# Shaping a nanobody against a Blautia DUF3343 protein

The target is a DUF3343 domain-containing protein from Blautia, and the sequence used may cover just one domain of it.

Target sequence: MIRKKFPCAVLTFSTTTAAMSMEKKCGDYKIPGRLIPVPREITADCGLAWKMTAEDYEAYKQKIERLNLTVEQIVFVEL

The site combines a helical face, bearing Y57, E58, K61 and E65, with a loop around N68 and a strand running through I74 and F76 to E78. Target P7 lies on another strand.

Starting nanobody: EVQLVESGGGLVQAGGSLRLSCAASGRTGSIYSVGWFRQAPGKERTFVARITWLTGLTYYADSVKGRFTISRDNAKNTVYLQMNSLKPEDTAIYYCAADSLTSDGRLKSYWGQGTQVTVSS

Predicted structure:
Amino acid sequence: MIRKKFPCAVLTFSTTTAAMSMEKKCGDYKIPGRLIPVPREITADCGLAWKMTAEDYEAYKQKIERLNLTVEQIVFVEL
Amino acid sequence: EVQLVESGGGLVQAGGSLRLSCAASGRTGSIYSVGWFRQAPGKERTFVARITWLTGLTYYADSVKGRFTISRDNAKNTVYLQMNSLKPEDTAIYYCAADSLTSDGRLKSYWGQGTQVTVSS
């Protein structure tokens, strides 16, 4: 095992539409990250989440705040 | 509305310690994490440490790992930054920021006014 886990912020969404809005807006504003299936460390439920490193979250959180996204939960985990 | 007040800054010799406090008041029930940031003269504001409300997970910038400890006193709605083994490079204005998630799912951050930390050699 040579892959190192990193601290990440994981944002979850109550609907697929909200998750897709996150991906579109982050792409438009050049905010790093990607959609992932919600990690089992967070919930057993199926769904989509936005993953970004904790470092990137800190650098871009003001931009994210201005996007007026509807977020269900934010969890900080190592992935 | 969330109001944040930092305290505990001051002048200290290199190798010394300080403990910063960030007291939160107002609608604190929506806070999901609190972080410390710092800004040296002529530099951009940079991340120092973060602690989450629910799980108490902590994250540190590499430059402070092993020297700084962030903690929370739930009863006082206060977050602390214990800074040990201080270096002149730690000199900055230190800000706390509370990140909240409103019931309608909006993200919002609140910032304190900052407290000065000066580390002399």

Numbering runs sequentially along each chain rather than following an antibody scheme. Every structure and binding outcome here is computed, and none is measured.

At the start, the binder's CDR1 and CDR2 loops meet target F76, while CDR3 reaches the helix and the loop beyond it. Binder R50 and D99 form salt bridges with target E58 and K61, respectively. Each trial applies swaps to the baseline, meaning the best design so far. All swaps are in the binder.

## Trial 1

What does S30G/T52D/R106T/S109T do to the starting design?

Prediction: affinity is far lower, and the baseline stays. The variant has no reliable docked position, so its contacts are unknown. In the baseline, binder T52 rests against target F76, and binder R106 and S109 hydrogen-bond to target N68 and E65. S30 has no steady partner. No single swap can be blamed.

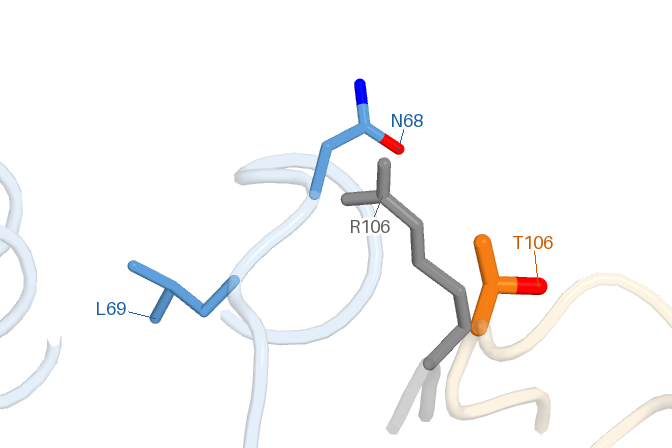
R106T is overlaid on the baseline pose near target N68 and L69, with the old side chain gray, the new one orange and target residues blue. These views use one predicted model apiece and draw its polar contacts as dashes; the discussion ignores those that don't recur across predictions.

## Trial 2

How does L57F, in CDR2, fare?

Prediction: the variant comes out far ahead and becomes the baseline. The leucine only grazes target F76, whereas the phenylalanine lies against P7, F76, V77 and E78. Its broad, flat ring probably covers surface that leucine leaves exposed. Elsewhere, binder Y59 gains a hydrogen bond to target E58, and binder S109 gains one to target K61.

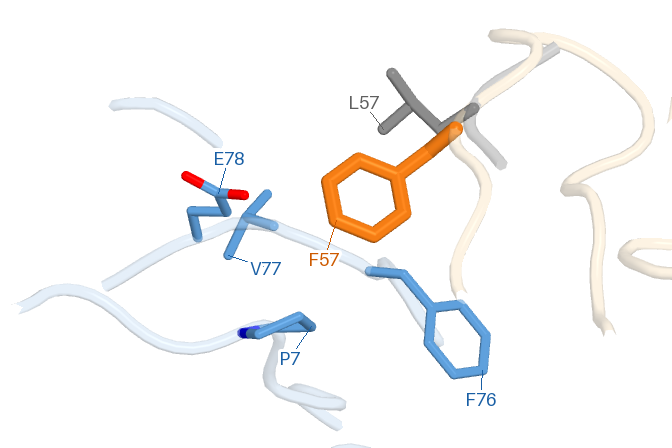
L57F is shown with target P7, F76, V77 and E78.

## Trial 3

What follows from Y32E/S33R/R50K/R106L?

Prediction: binding is much worse, with no trustworthy pose, and the baseline holds. Binder Y32 normally covers target I74 and F76, with S33 close by. Putting two charges beside this nonpolar patch is plausibly costly. Lysine keeps the charge of binder R50 but may meet target E58 differently, while R106 has little contact to lose. These effects cannot be separated.

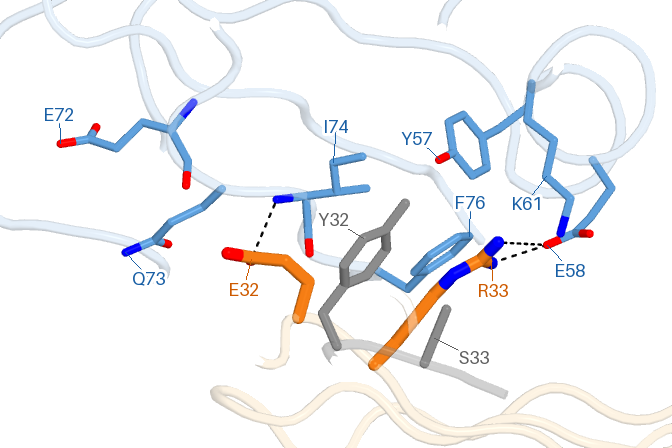
Y32E and S33R appear with target residues including Y57, I74 and F76.

## Trial 4

What is the effect of Y32F/S109T?

Prediction: affinity is higher, and both swaps are carried forward. In CDR1, F32 gives up the hydrogen bond to target Y57 but keeps the ring against I74 and F76. In CDR3, T109 retains serine's hydrogen bonds to target K61 and E65 and adds a backbone bond to E65. Binder L101 also gains contact with target I74. A snugger fit may be responsible, though neither swap is isolated.

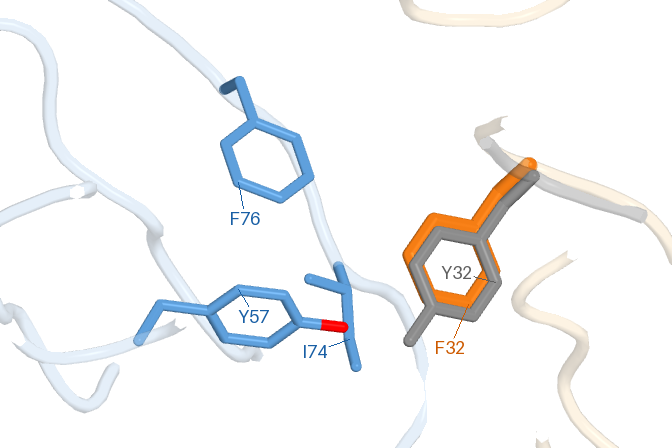
Y32F is shown beside target Y57, I74 and F76.

## Trial 5

Where does F57T/G105I/L107I/K108Y land?

Prediction: it falls far behind, without a dependable pose, and is dropped. F57T removes the ring that spans target P7 to the strand's end. G105I adds bulk where the binder's backbone hydrogen-bonds to that of target V71. Either could be costly, but L107, against target K61 and E65, and the lightly engaged K108 change too.

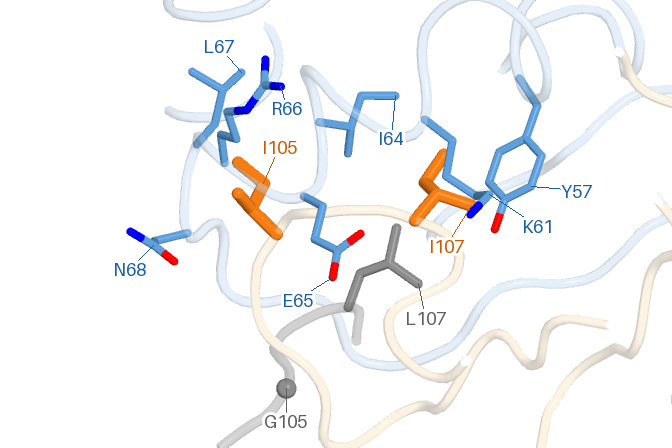
L107I and G105I are overlaid on the baseline pose near target K61, I64, E65 and N68.

## Trial 6

How does the binder respond to F32Y/T52S/D104N/L107T?

Prediction: the set greatly diminishes binding, so the baseline remains. Y32 regains its hydrogen bond to target Y57, S52 still meets F76, and N104 stays peripheral. The smaller, more polar T107 loses leucine's close fit against target K61 and E65. Binder D99 and L101 lose contacts too, and D99 sits near the like-charged target E65. A loosened CDR3 may outweigh the new contacts around target F76.

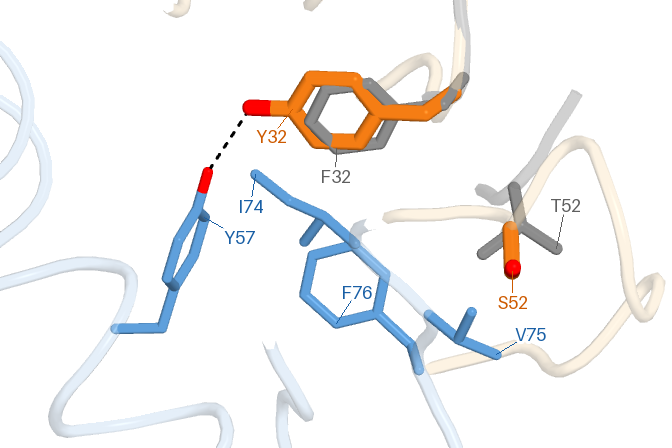
F32Y and T52S appear with target Y57, I74, V75 and F76.

## Trial 7

What happens with F32E/Y59N?

Prediction: affinity is far lower, no convincing complex forms, and neither swap is kept. Both remove aromatic rings from around target F76. Binder F32 also covers target I74, while Y59 touches P7 and A54 and hydrogen-bonds to E58. Smaller, polar side chains are unlikely to replace that coverage.

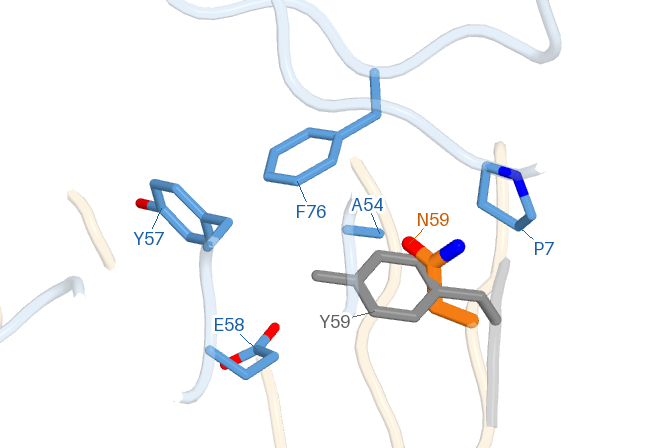
Y59N is overlaid on the baseline pose among target P7, A54, Y57, E58 and F76.

## Trial 8

How does R50Y/D104E compare with the baseline?

Prediction: it binds much worse, its pose is uncertain, and it is set aside. Tyrosine cannot reproduce the salt bridge from binder R50 to target E58, although it removes a positive charge near target K61. D104E keeps its charge at a spot that only brushes target T70. Losing arginine is the likelier cause, but this is an inference.

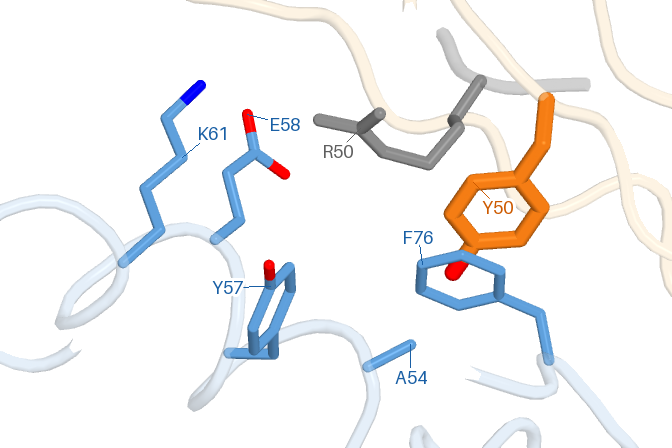
R50Y is shown with target A54, Y57, E58, K61 and F76.

## Trial 9

What comes of T52D/Y59D/G105S/L107F?

Prediction: the variant is far behind, with no settled pose, and the baseline is unchanged. Y59D replaces a ring and its hydrogen bond with a negative charge that could repel target E58. The other swaps alter residues touching target F76, V71 and the helix, so the loss cannot be assigned to one position.

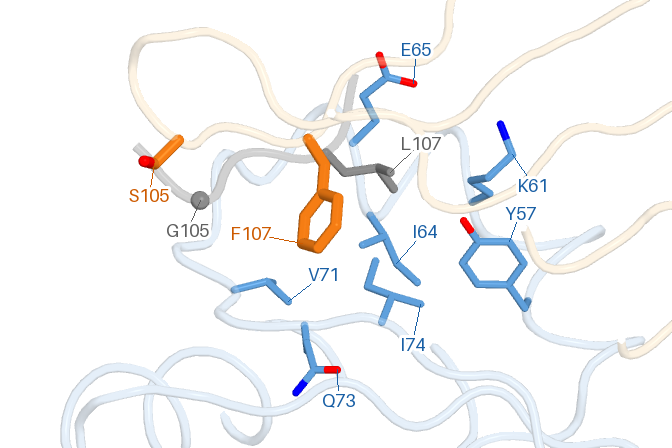
L107F and G105S are overlaid on the baseline pose near target K61, E65, V71 and I74.

## Trial 10

What does Y59E/L101Y do?

Prediction: the pair sharply diminishes binding and is discarded, with no reliable pose to inspect. Again an acid replaces binder Y59 beside target E58. In CDR3, L101 fits against target V71, Q73 and I74, where tyrosine may be too bulky. Either swap, or both, could account for the loss.

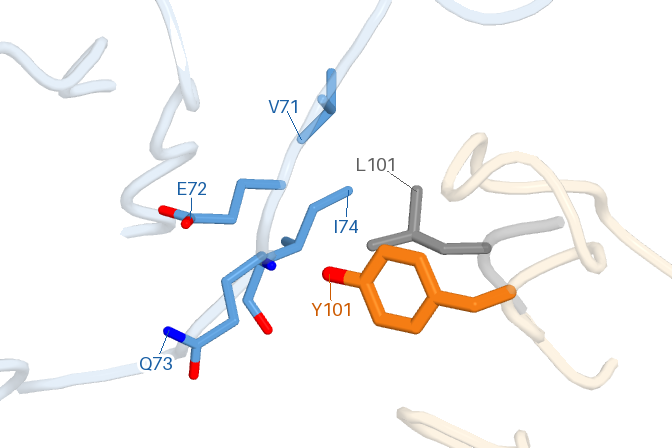
L101Y is overlaid on the baseline pose beside target V71, E72, Q73 and I74.

## Trial 11

How does T52D/T55N/D104K/R106Q fare?

Prediction: the set boosts binding, and all four swaps enter the baseline. In CDR2, D52 keeps contact with target F76, and both D52 and the previously unengaged N55 gain hydrogen bonds to its backbone. Binder S33 now touches F76 as well. In CDR3, K104 remains peripheral and Q106 still rests against target N68.

The new bonds to the strand are a plausible explanation, though no swap is isolated. T52D also appears in trials 1 and 9, which shows why a losing set does not condemn each member.

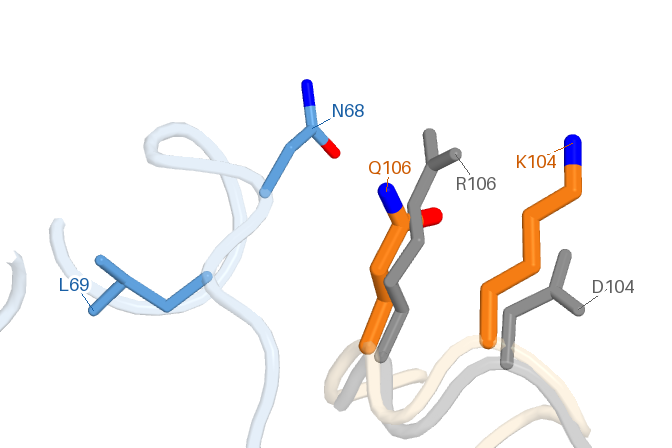
R106Q and D104K are shown with target N68 and L69.

## Trial 12

What does F57Y change?

Prediction: affinity is about the same, so F57 stays. The binder's tyrosine touches the same target residues, P7, F76, V77 and E78. The ring appears to do the work, with the hydroxyl tolerated but adding no hydrogen bond.

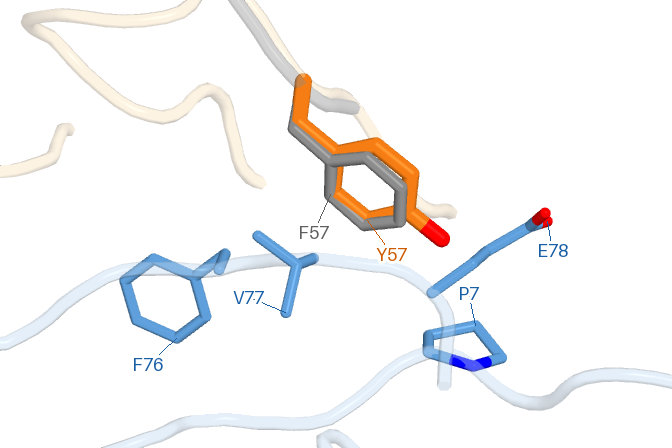
F57Y appears with target P7, F76, V77 and E78.

## Trial 13

What is the effect of L107I by itself?

Prediction: the two designs come out roughly level, and L107 is retained. Isoleucine keeps contact with target E65 and trades K61 for I74. Binder D99, L101 and Q106 lose some contacts without a clear penalty. Either nonpolar shape seems acceptable, so this swap alone is unlikely to explain trial 5.

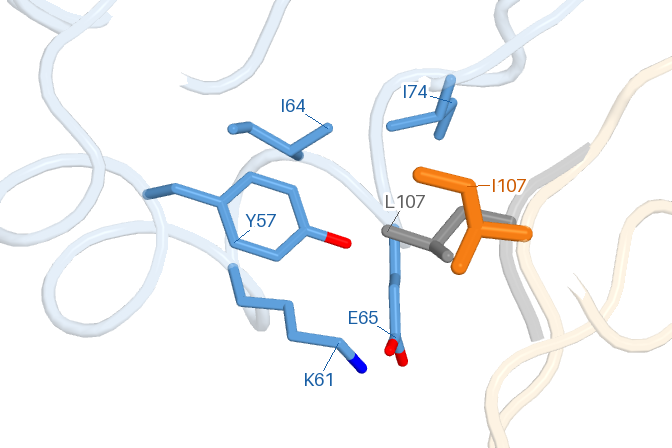
L107I is shown among target Y57, K61, I64, E65 and I74.

## Trial 14

What happens when F57L restores the starting residue?

Prediction: affinity is lower, and the baseline keeps F57. Leucine touches target F76, V77 and E78 but misses P7. Across the interface, binder T109 loses its side-chain hydrogen bonds to target K61 and E65. Together with trials 2 and 12, this suggests that a ring both covers more surface and helps seat the whole binder.

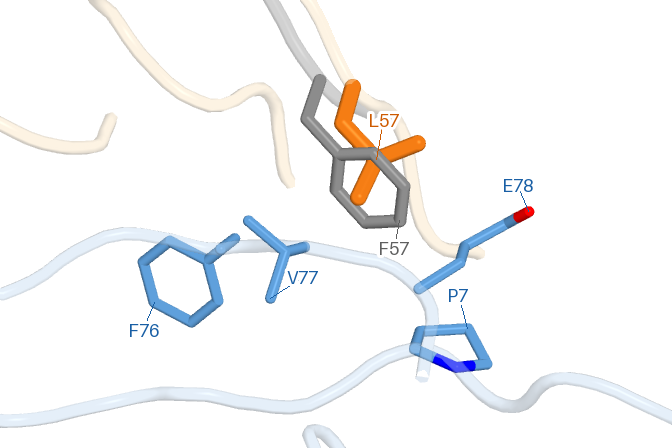
F57L appears beside target P7, F76, V77 and E78.

## Trial 15

Where does F32Y/D52T/F57V/Q106R land?

Prediction: it binds far worse and is not carried forward. Binder V57 has no steady target contact, and positions 52 and 55 both lose their hydrogen bonds to the backbone of target F76. Binder Y32 gains a hydrogen bond to target Y57, and R106 gains bonds to target L69 and T70. These apparently cannot make up for the weakened CDR2 contacts.

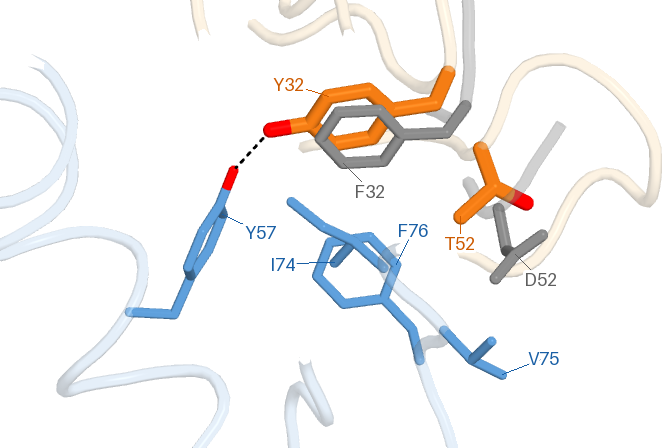
F32Y and D52T are shown with target Y57, I74, V75 and F76.

## Trial 16

How does K104Y compare?

Prediction: binding is essentially unchanged, and K104 stays. Lysine skims target L69 and T70, and tyrosine skims only T70. Neither the charge nor the ring seems to matter much at this edge of the interface.

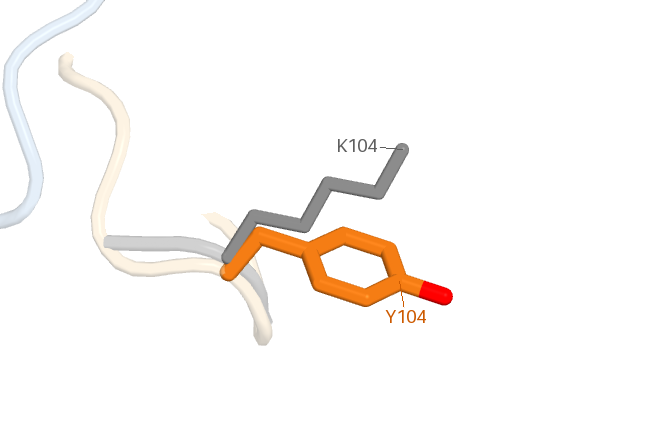
K104Y is shown with no target residue close enough to be drawn.

## Trial 17

What follows from Y59L/T109Q?

Prediction: the variant comes out behind, leaving the baseline in place. Binder L59 only brushes target A54, giving up contact with P7 and F76 and the hydrogen bond to E58. Binder Q109 touches target K61 but loses threonine's hydrogen bonds to K61 and E65. Both losses probably contribute, in unknown proportions.

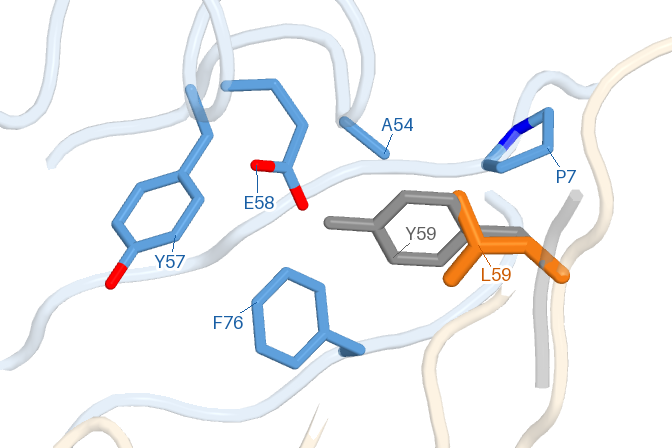
Y59L appears with target P7, A54, Y57, E58 and F76.

## What this target wants from a binder

The best design overall comes from trial 11 and carries Y32F/T52D/T55N/L57F/D104K/R106Q/S109T. It is predicted to bind far better than the start, with a confidently modelled interface.

Final sequence: EVQLVESGGGLVQAGGSLRLSCAASGRTGSIFSVGWFRQAPGKERTFVARIDWLNGFTYYADSVKGRFTISRDNAKNTVYLQMNSLKPEDTAIYYCAADSLTSKGQLKTYWGQGTQVTVSS

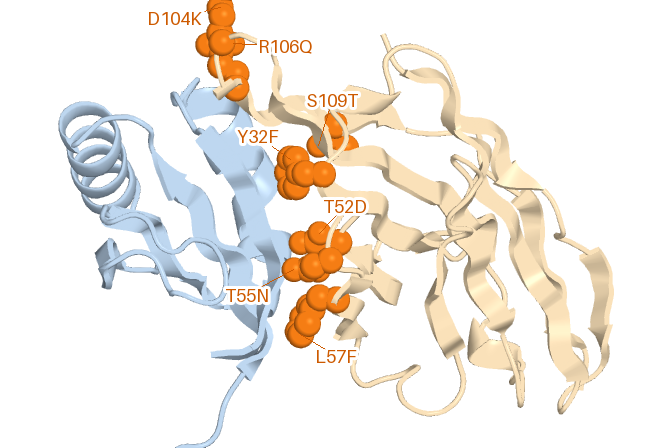
The final complex shows the target in pale blue, the binder in pale orange and the side chains that differ from the start as orange spheres.

Above all, the predictions favor aromatic coverage around target F76. The clearest evidence is at binder position 57, where phenylalanine or tyrosine also reaches target P7. Binder F32 covers target I74 and F76, while Y59 adds another ring and a hydrogen bond to target E58. Small polar groups at binder 52 and 55 can bond to the strand's backbone, though their benefit is seen only within a set of swaps.

Along the helix, the favored designs keep binder R50 and D99 paired with target E58 and K61, and a short hydroxyl-bearing T109 bonded to K61 and E65. They place leucine at 101 against the strand, leucine or isoleucine at 107 against the helix, and glycine at 105 beside the backbone of target V71. Position 104 appears permissive.

The predictions argue against smaller, nonaromatic residues at binder 57. With less certainty, because the swaps come in groups, they also disfavor acids at 32 or 59, losing the ring at 59, replacing R50, threonine at 107 and added bulk at 101 or 105.